# Redesigning a minibinder against a Stenotrophomonas BLUF domain-containing protein

The target was a BLUF domain-containing protein from Stenotrophomonas.

Target sequence: MPLHALVYASQMAADLPAGRLEGLVQDAARFNQLAGVTGLLLFDGERFLQYLEGPEQGVHAAYGRVLAASSHVDILQLARGLVGTRLCPFWSMTRVDTERRDLGKVATADWNSFVRRGTAVRPTAVDHLDGIVARHRQQMRTPG

Starting binder sequence: SKRELARRLYRKYSPYVILVENEEGTFLFAFGKGEDYIVIMPDGSVEVKAEDPENEEVLRRLLREIEEGLEELAQ

This is the structural model for those sequences.
Amino acid sequence: MPLHALVYASQMAADLPAGRLEGLVQDAARFNQLAGVTGLLLFDGERFLQYLEGPEQGVHAAYGRVLAASSHVDILQLARGLVGTRLCPFWSMTRVDTERRDLGKVATADWNSFVRRGTAVRPTAVDHLDGIVARHRQQMRTPG
Amino acid sequence: SKRELARRLYRKYSPYVILVENEEGTFLFAFGKGEDYIVIMPDGSVEVKAEDPENEEVLRRLLREIEEGLEELAQ
Repeated sequence: MPLHALVYASQMAADLPAGRLEGLVQDAARFNQLAGVTGLLLFDGERFLQYLEGPEQGVHAAYGRVLAASSHVDILQLARGLVGTRLCPFWSMTRVDTERRDLGKVATADWNSFVRRGTAVRPTAVDHLDGIVARHRQQMRTPG
Repeated sequence: SKRELARRLYRKYSPYVILVENEEGTFLFAFGKGEDYIVIMPDGSVEVKAEDPENEEVLRRLLREIEEGLEELAQ
């Protein structure tokens, strides 16, 4: 079964109540689990960047919910396409809080395809995501 | 089978929902408007999220047909 991936960036709605973000992430995680979708959500305090992967119709449905949600404005799809294997199979959805600069680097990276260059010199967007996934996974495994 | 039931109902309701099948045997009817859904779990149980009043009539009809179809399969 071919895997489909999609990445978008957006702004958090100015009127989103404090504390609602955690519940929205939990709701997204439940939906993604039911749809066979895995991914992560970068948040820098103002902006989102979300990577989704899974069955084509699952990714399509998950993105449709984002497009209809009042929590996101100024939604910009950065990339869509087929992937050979899941990049972050560990979570139906996990939130990764980032610095503004770091989210900006991912948002402006090379999204022409879901390709790894595998080097620190001119990393692709997927190279950046791999690094974020690895660090987040390590932090989740380290006892507090 | 549950797959045949789900695909038949998807064809009937396709303007309002999409059907997502996962490899664990879950059949998810995701409504295009709002965040509502109906899902048939692998064990035959049904989970519903019904929060948008604009979906209420279609969701109620689809849920009834899902439950009727599942009951028929259990006989």

All structures and binding outcomes here were computed by a prediction model, not measured.

## I18Y/L28K/G34Q

I18Y/L28K/G34Q gave a much poorer predicted binder than the starting design. On the binder's first two strands, I18 had rested against target A61, and L28 against target F31, L34 and A35; loop residue G34 had no consistent partner. The variant could not be placed reliably, but burying a charged lysine against that hydrophobic patch was a plausible cost.

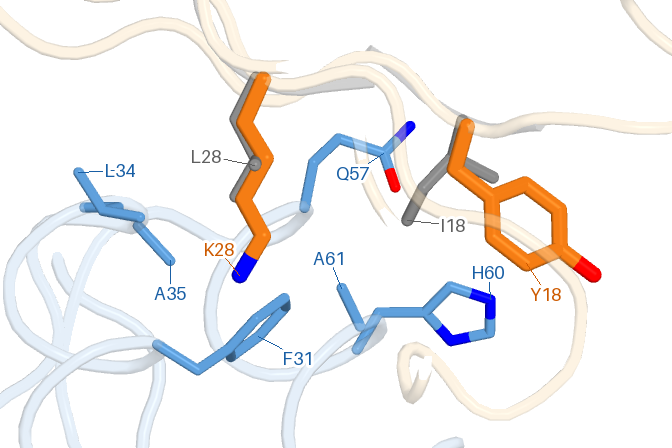
I18Y and L28K laid onto the earlier design's pose near target F31, L34 and A61, with old side chains gray, new ones orange and target residues blue. The close-ups each come from a single predicted structure, whose polar contacts are dashed; the discussion ignores those that don't recur across predictions.

## L28K/E47D/K49F

With L28K/E47D/K49F, the starting design became a much poorer predicted binder, with no dependable binding arrangement. On the binder's fourth strand, E47 had formed a salt bridge with target R30, which a shorter aspartate might struggle to reach. K49F removed a positive charge near target R65, but any benefit was apparently outweighed.

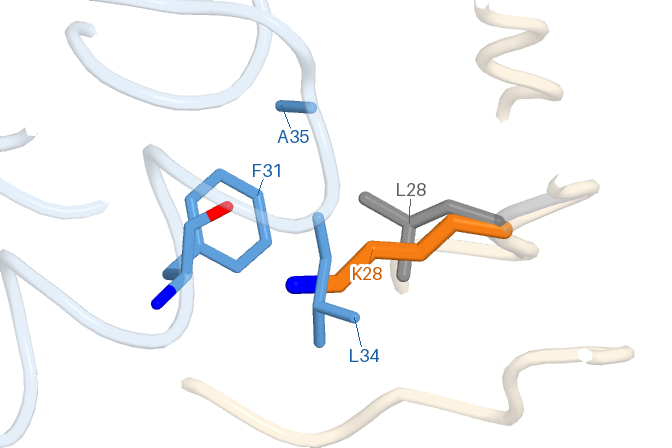
L28K laid onto the earlier design's pose beside target F31, L34 and A35.

## N22E/E47D

The N22E/E47D design was a poorer predicted binder than the start. Binder N22, on the first strand, had hydrogen-bonded to the backbone of target L34. Unlike asparagine, a charged glutamate side chain cannot donate a hydrogen bond. Both this link and the bridge to target R30 may have suffered, although the modelled placement was too uncertain to tell.

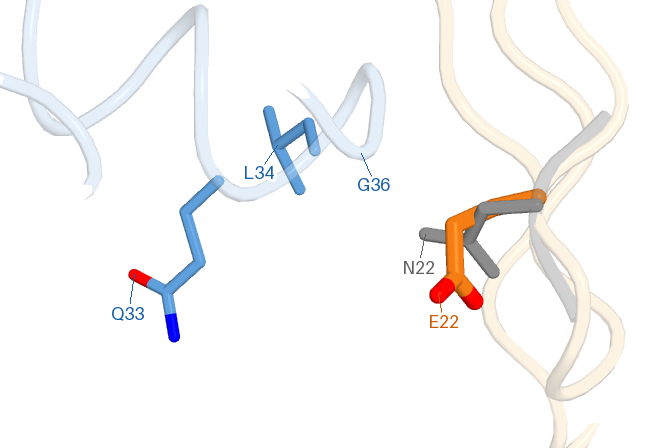
N22E beside target Q33, L34 and G36.

## V20Y/L28F/E35Y

V20Y/L28F/E35Y made a much poorer predicted binder than the start. Binder V20 had fitted against target A35, Q57 and G58, while E35, in a binder loop, held target R65 through packing, a salt bridge and a backbone hydrogen bond. No trustworthy pose emerged; aromatic rings at binder positions 20 and 28 may have held the surfaces apart.

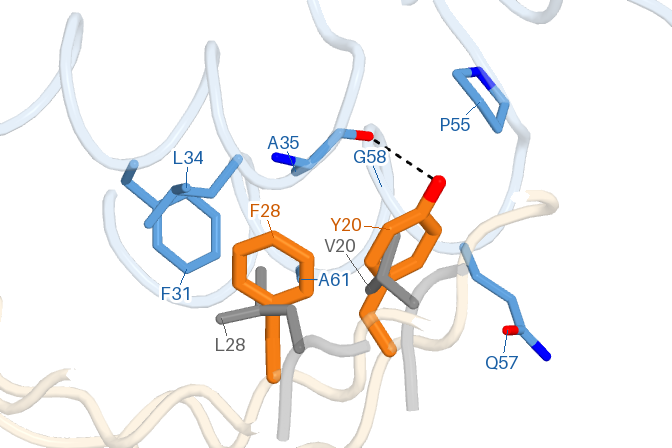
V20Y and L28F with target F31, L34, A35, Q57 and G58.

## L28G/Y37F/E47L

Compared with the start, L28G/Y37F/E47L was a much poorer predicted binder. Binder L28 and third-strand Y37 had both covered target F31 and L34. The changes removed the leucine side chain, the tyrosine hydroxyl and the charge that paired with target R30. The resulting pose was unreliable, and these losses could not be weighed separately.

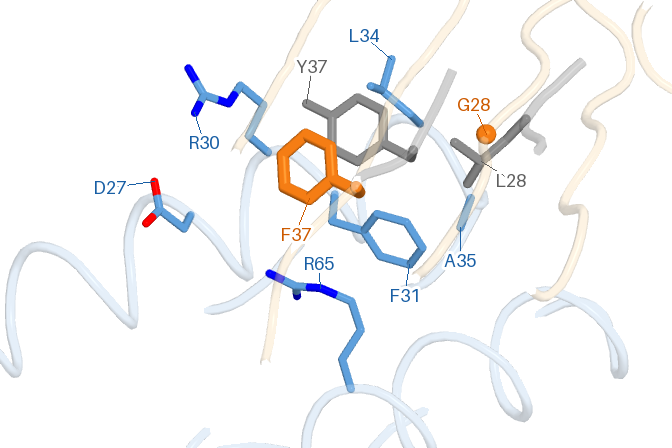
Y37F and L28G near target R30, F31, L34 and A35.

## R7E/I18T/K49Y

R7E/I18T/K49Y yielded a better predicted binder than the start and became the best design so far. Binder position 18 switched its packing from target A61 to Q57, and binder N22 gained a hydrogen bond to the backbone of target Q33. Binder Y49 only grazed target D27 and R65, but lacked lysine's repelling charge. Position 7, in the binder's first helix, stayed off the interface. Charge relief or threonine's smaller size may have helped, but neither was isolated.

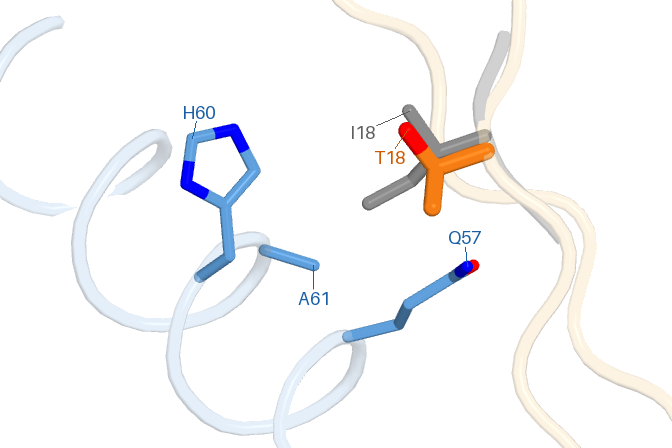
I18T beside target Q57, H60 and A61.

## L19Y/T26V/G34L

Adding L19Y/T26V/G34L to that design produced a poorer predicted binder. On the binder's second strand, T26V removed a hydroxyl and the hydrogen bond to the backbone of target L34, while position 19 still only brushed target Q57. The binder's new L34 reached target A61, G64 and R65, but binder L28 lost target A35 and binder A30 lost target F31. The new contacts seemingly did not repay the disturbed sheet packing.

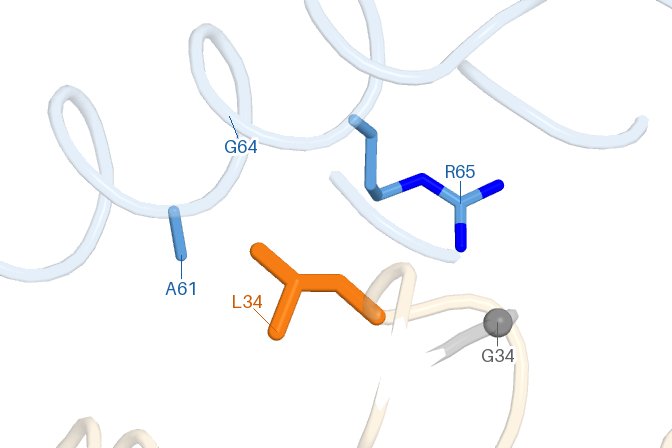
G34L near target A61, G64 and R65, with the old binder laid onto the new pose.

## E21N/L28V/Y49F

E21N/L28V/Y49F was a much poorer predicted binder than the best design so far. The binder's shorter V28 kept target L34 but lost F31 and A35, while N21 and F49 made no lasting contact. Hydrogen bonds from binder N22 to target Q33 and binder T26 to target L34 disappeared, as did the salt bridge to target R65. Leucine's reach may have helped seat the whole sheet.

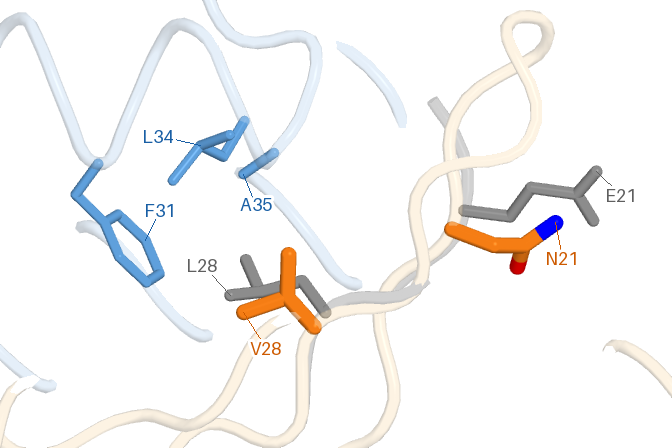
L28V and E21N with target F31, L34 and A35.

## E21A/A30E

E21A/A30E turned the best design so far into a much poorer predicted binder that could not be docked convincingly. Binder E21 had no regular partner, whereas second-strand A30 had lain against target F31. Forcing a larger, charged side chain against that ring was the likelier problem.

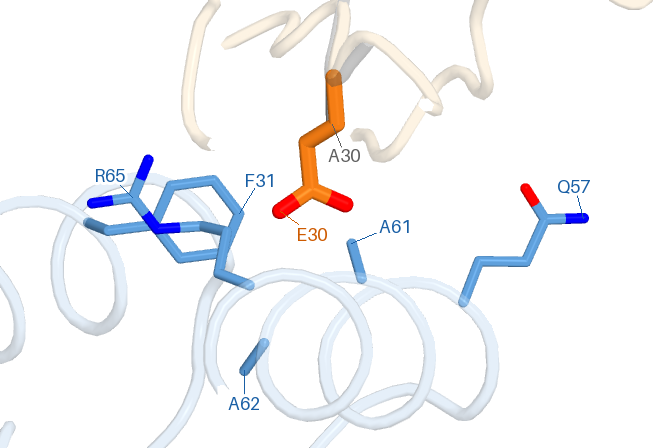
A30E laid onto the earlier design's pose near target F31, A61 and R65.

## D36T/Y49E

D36T/Y49E gave a poorer predicted binder than the best design so far. Both binder positions lost their light touch on target R65, so glutamate found no salt bridge there. Binder E23 gained one with target R86, and binder K33 reached target R65 and A68. However, binder A30 left target F31, and binder T26 and E35 lost hydrogen bonds, suggesting an unfavorable shift in seating.

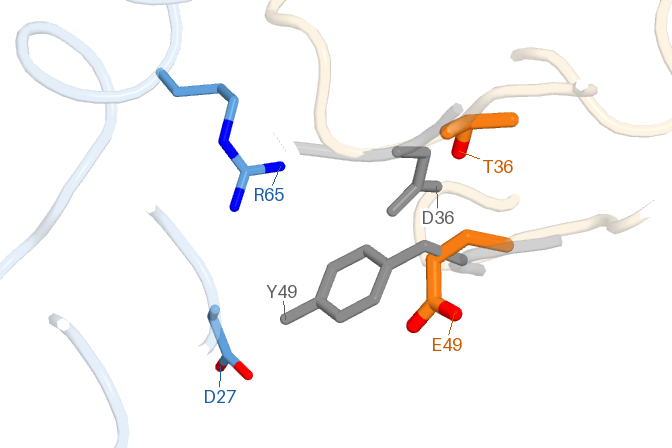
Y49E and D36T with target D27 and R65.

## D36K/Y37K

Against the best design so far, D36K/Y37K was a much poorer predicted binder. Its placement was uncertain, but it lacked the binder's Y37 ring, which had covered target F31 and L34. Lysine at binder loop position 36 may also have repelled nearby target R65.

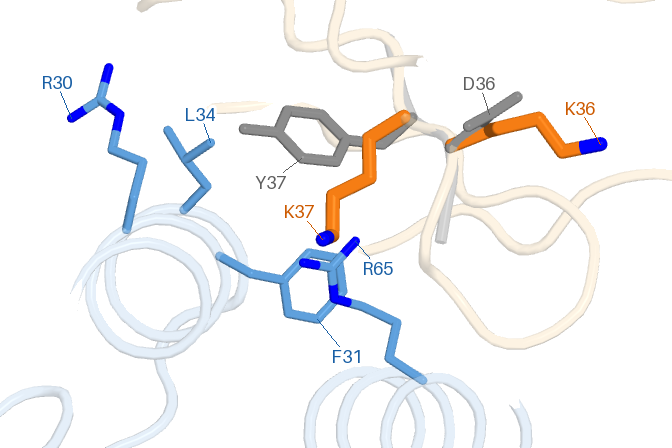
Y37K and D36K laid onto the earlier design's pose near target F31, L34 and R65.

## T18Q/L19S/E35Y

T18Q/L19S/E35Y resulted in a much poorer predicted binder than the best design so far. Binder T18 had leaned on target Q57, L19 had skimmed it, and E35 had paired with target R65. Serine at 19 might have weakened the binder's first strand, but without a credible pose the contacts could not explain the result.

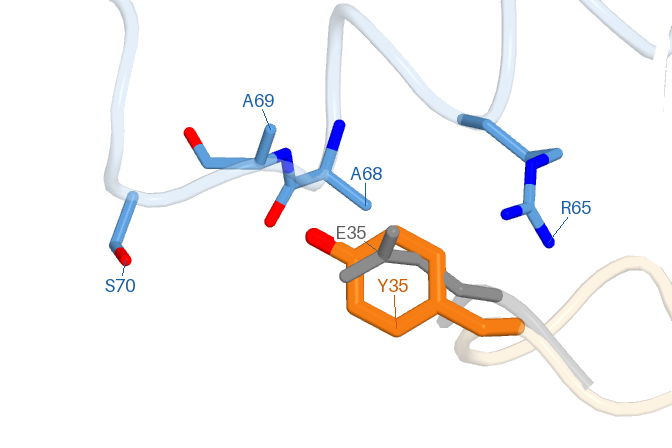
E35Y beside target R65, A68 and A69.

## V20A/E35W/E47V

The V20A/E35W/E47V design was a poorer predicted binder than the best design so far. Binder W35 spread across target L24, R65 and A69. Meanwhile, binder A20 lost target A35 and G58, binder V47 could not form the salt bridge to target R30, and binder L28 slipped off target L34. These losses probably outweighed tryptophan's added contacts.

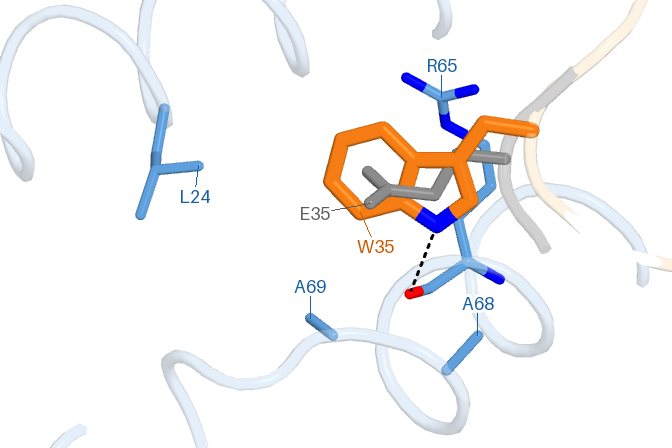
E35W with target L24, R65, A68 and A69.

## N22T/M41R/Y49D

With N22T/M41R/Y49D, the best design so far became a much poorer predicted binder, its pose unresolved. Binder N22 had bonded to the backbone of target Q33 and L34, which threonine may have been too short to reach. M41R put a charge where the binder's third strand had met hydrophobic target L34. Binder Y49 had made only glancing contact.

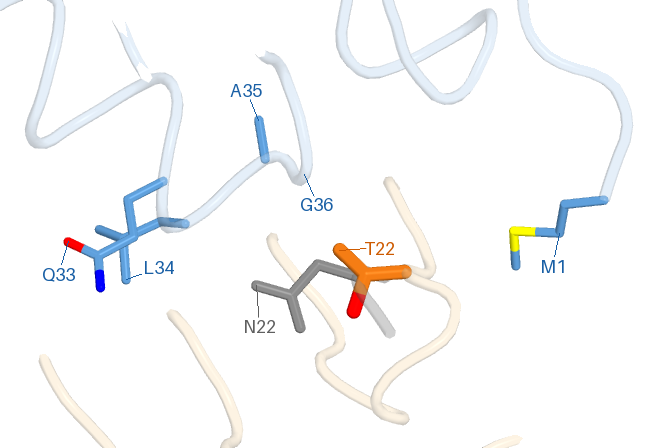
N22T near target Q33, L34, A35 and G36.

## G32K/E35Q

G32K/E35Q made a better predicted binder than the best design so far, and both changes were carried forward. Binder loop position 32 had no stable contact before or after. Binder Q35 gave up the salt bridge to target R65, kept its packing and backbone hydrogen bond, and added a bond to that arginine's backbone. The negative charge thus appeared dispensable, although neither change was tested alone.

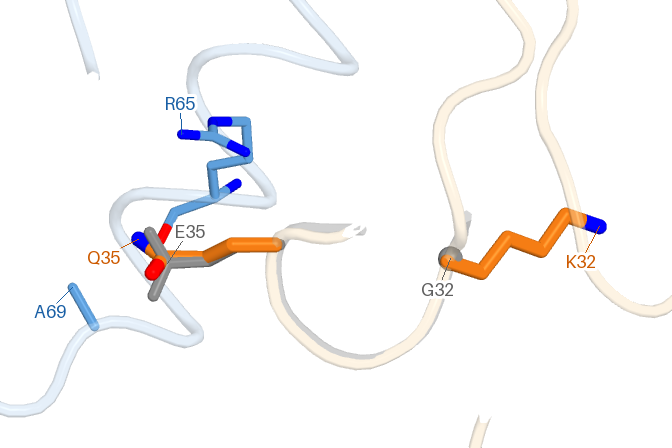
E35Q and G32K with target R65 and A69.

## Q35L/V39A/I66V

Adding Q35L/V39A/I66V to that design gave a better predicted binder, and these changes were kept. Binder L35 retained the backbone hydrogen bond and packing with target R65, plausibly because leucine suited arginine's hydrocarbon stem. The binder's third-strand A39 still met target L34, and its second-helix V66 stayed off the interface. Binder N22 gained packing on target L34, and binder E23 a salt bridge with target R86. No single change could be credited.

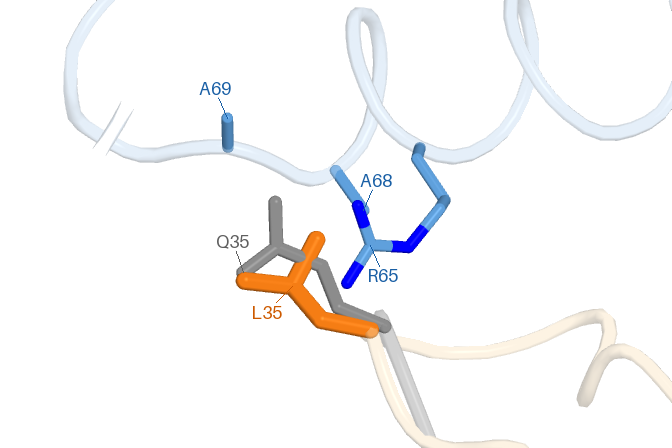
Q35L beside target R65, A68 and A69.

## The resulting design

The best design overall carried R7E/I18T/G32K/E35L/V39A/K49Y/I66V. It was a much better predicted binder than the start, with a confidently modelled interface.

Final sequence: SKRELAERLYRKYSPYVTLVENEEGTFLFAFKKGLDYIAIMPDGSVEVYAEDPENEEVLRRLLREVEEGLEELAQ

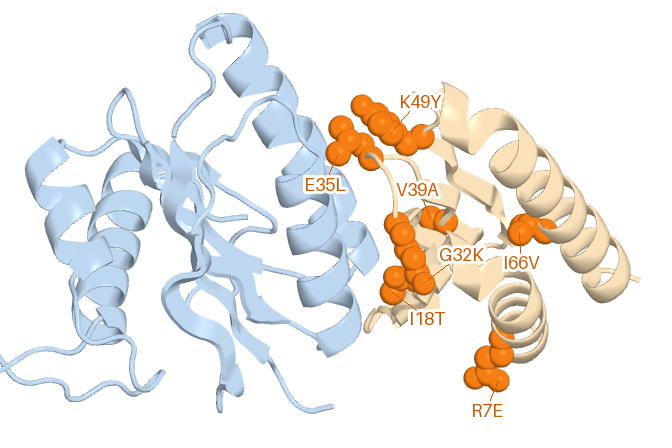
The whole final complex, with the target pale blue, the binder pale orange and side chains that differ from the start as orange spheres.

## What this target wants from a binder

The predictions favored a largely hydrophobic sheet face over the target's helical F31, L34 and A35, supplied by binder V20, L28, A30, Y37, A39 and M41. Every design that replaced L28 or put a charge at one of these positions was a much poorer predicted binder, though changes always came in groups.

Around that patch, the favored designs kept binder N22 as a hydrogen-bond donor to the target backbone, T26 beside target L34, and E47 paired with target R30; the best also paired binder E23 with target R86. A compact threonine at binder position 18 suited target Q57.

Near target R65, the predictions favored leucine or glutamine at binder position 35, preserving packing and the backbone hydrogen bond, and tyrosine at 49. They disfavored designs with aromatics at 35 or acidic residues at 49, and those that gained loop contacts while loosening the sheet's hold on target F31, L34 and A35.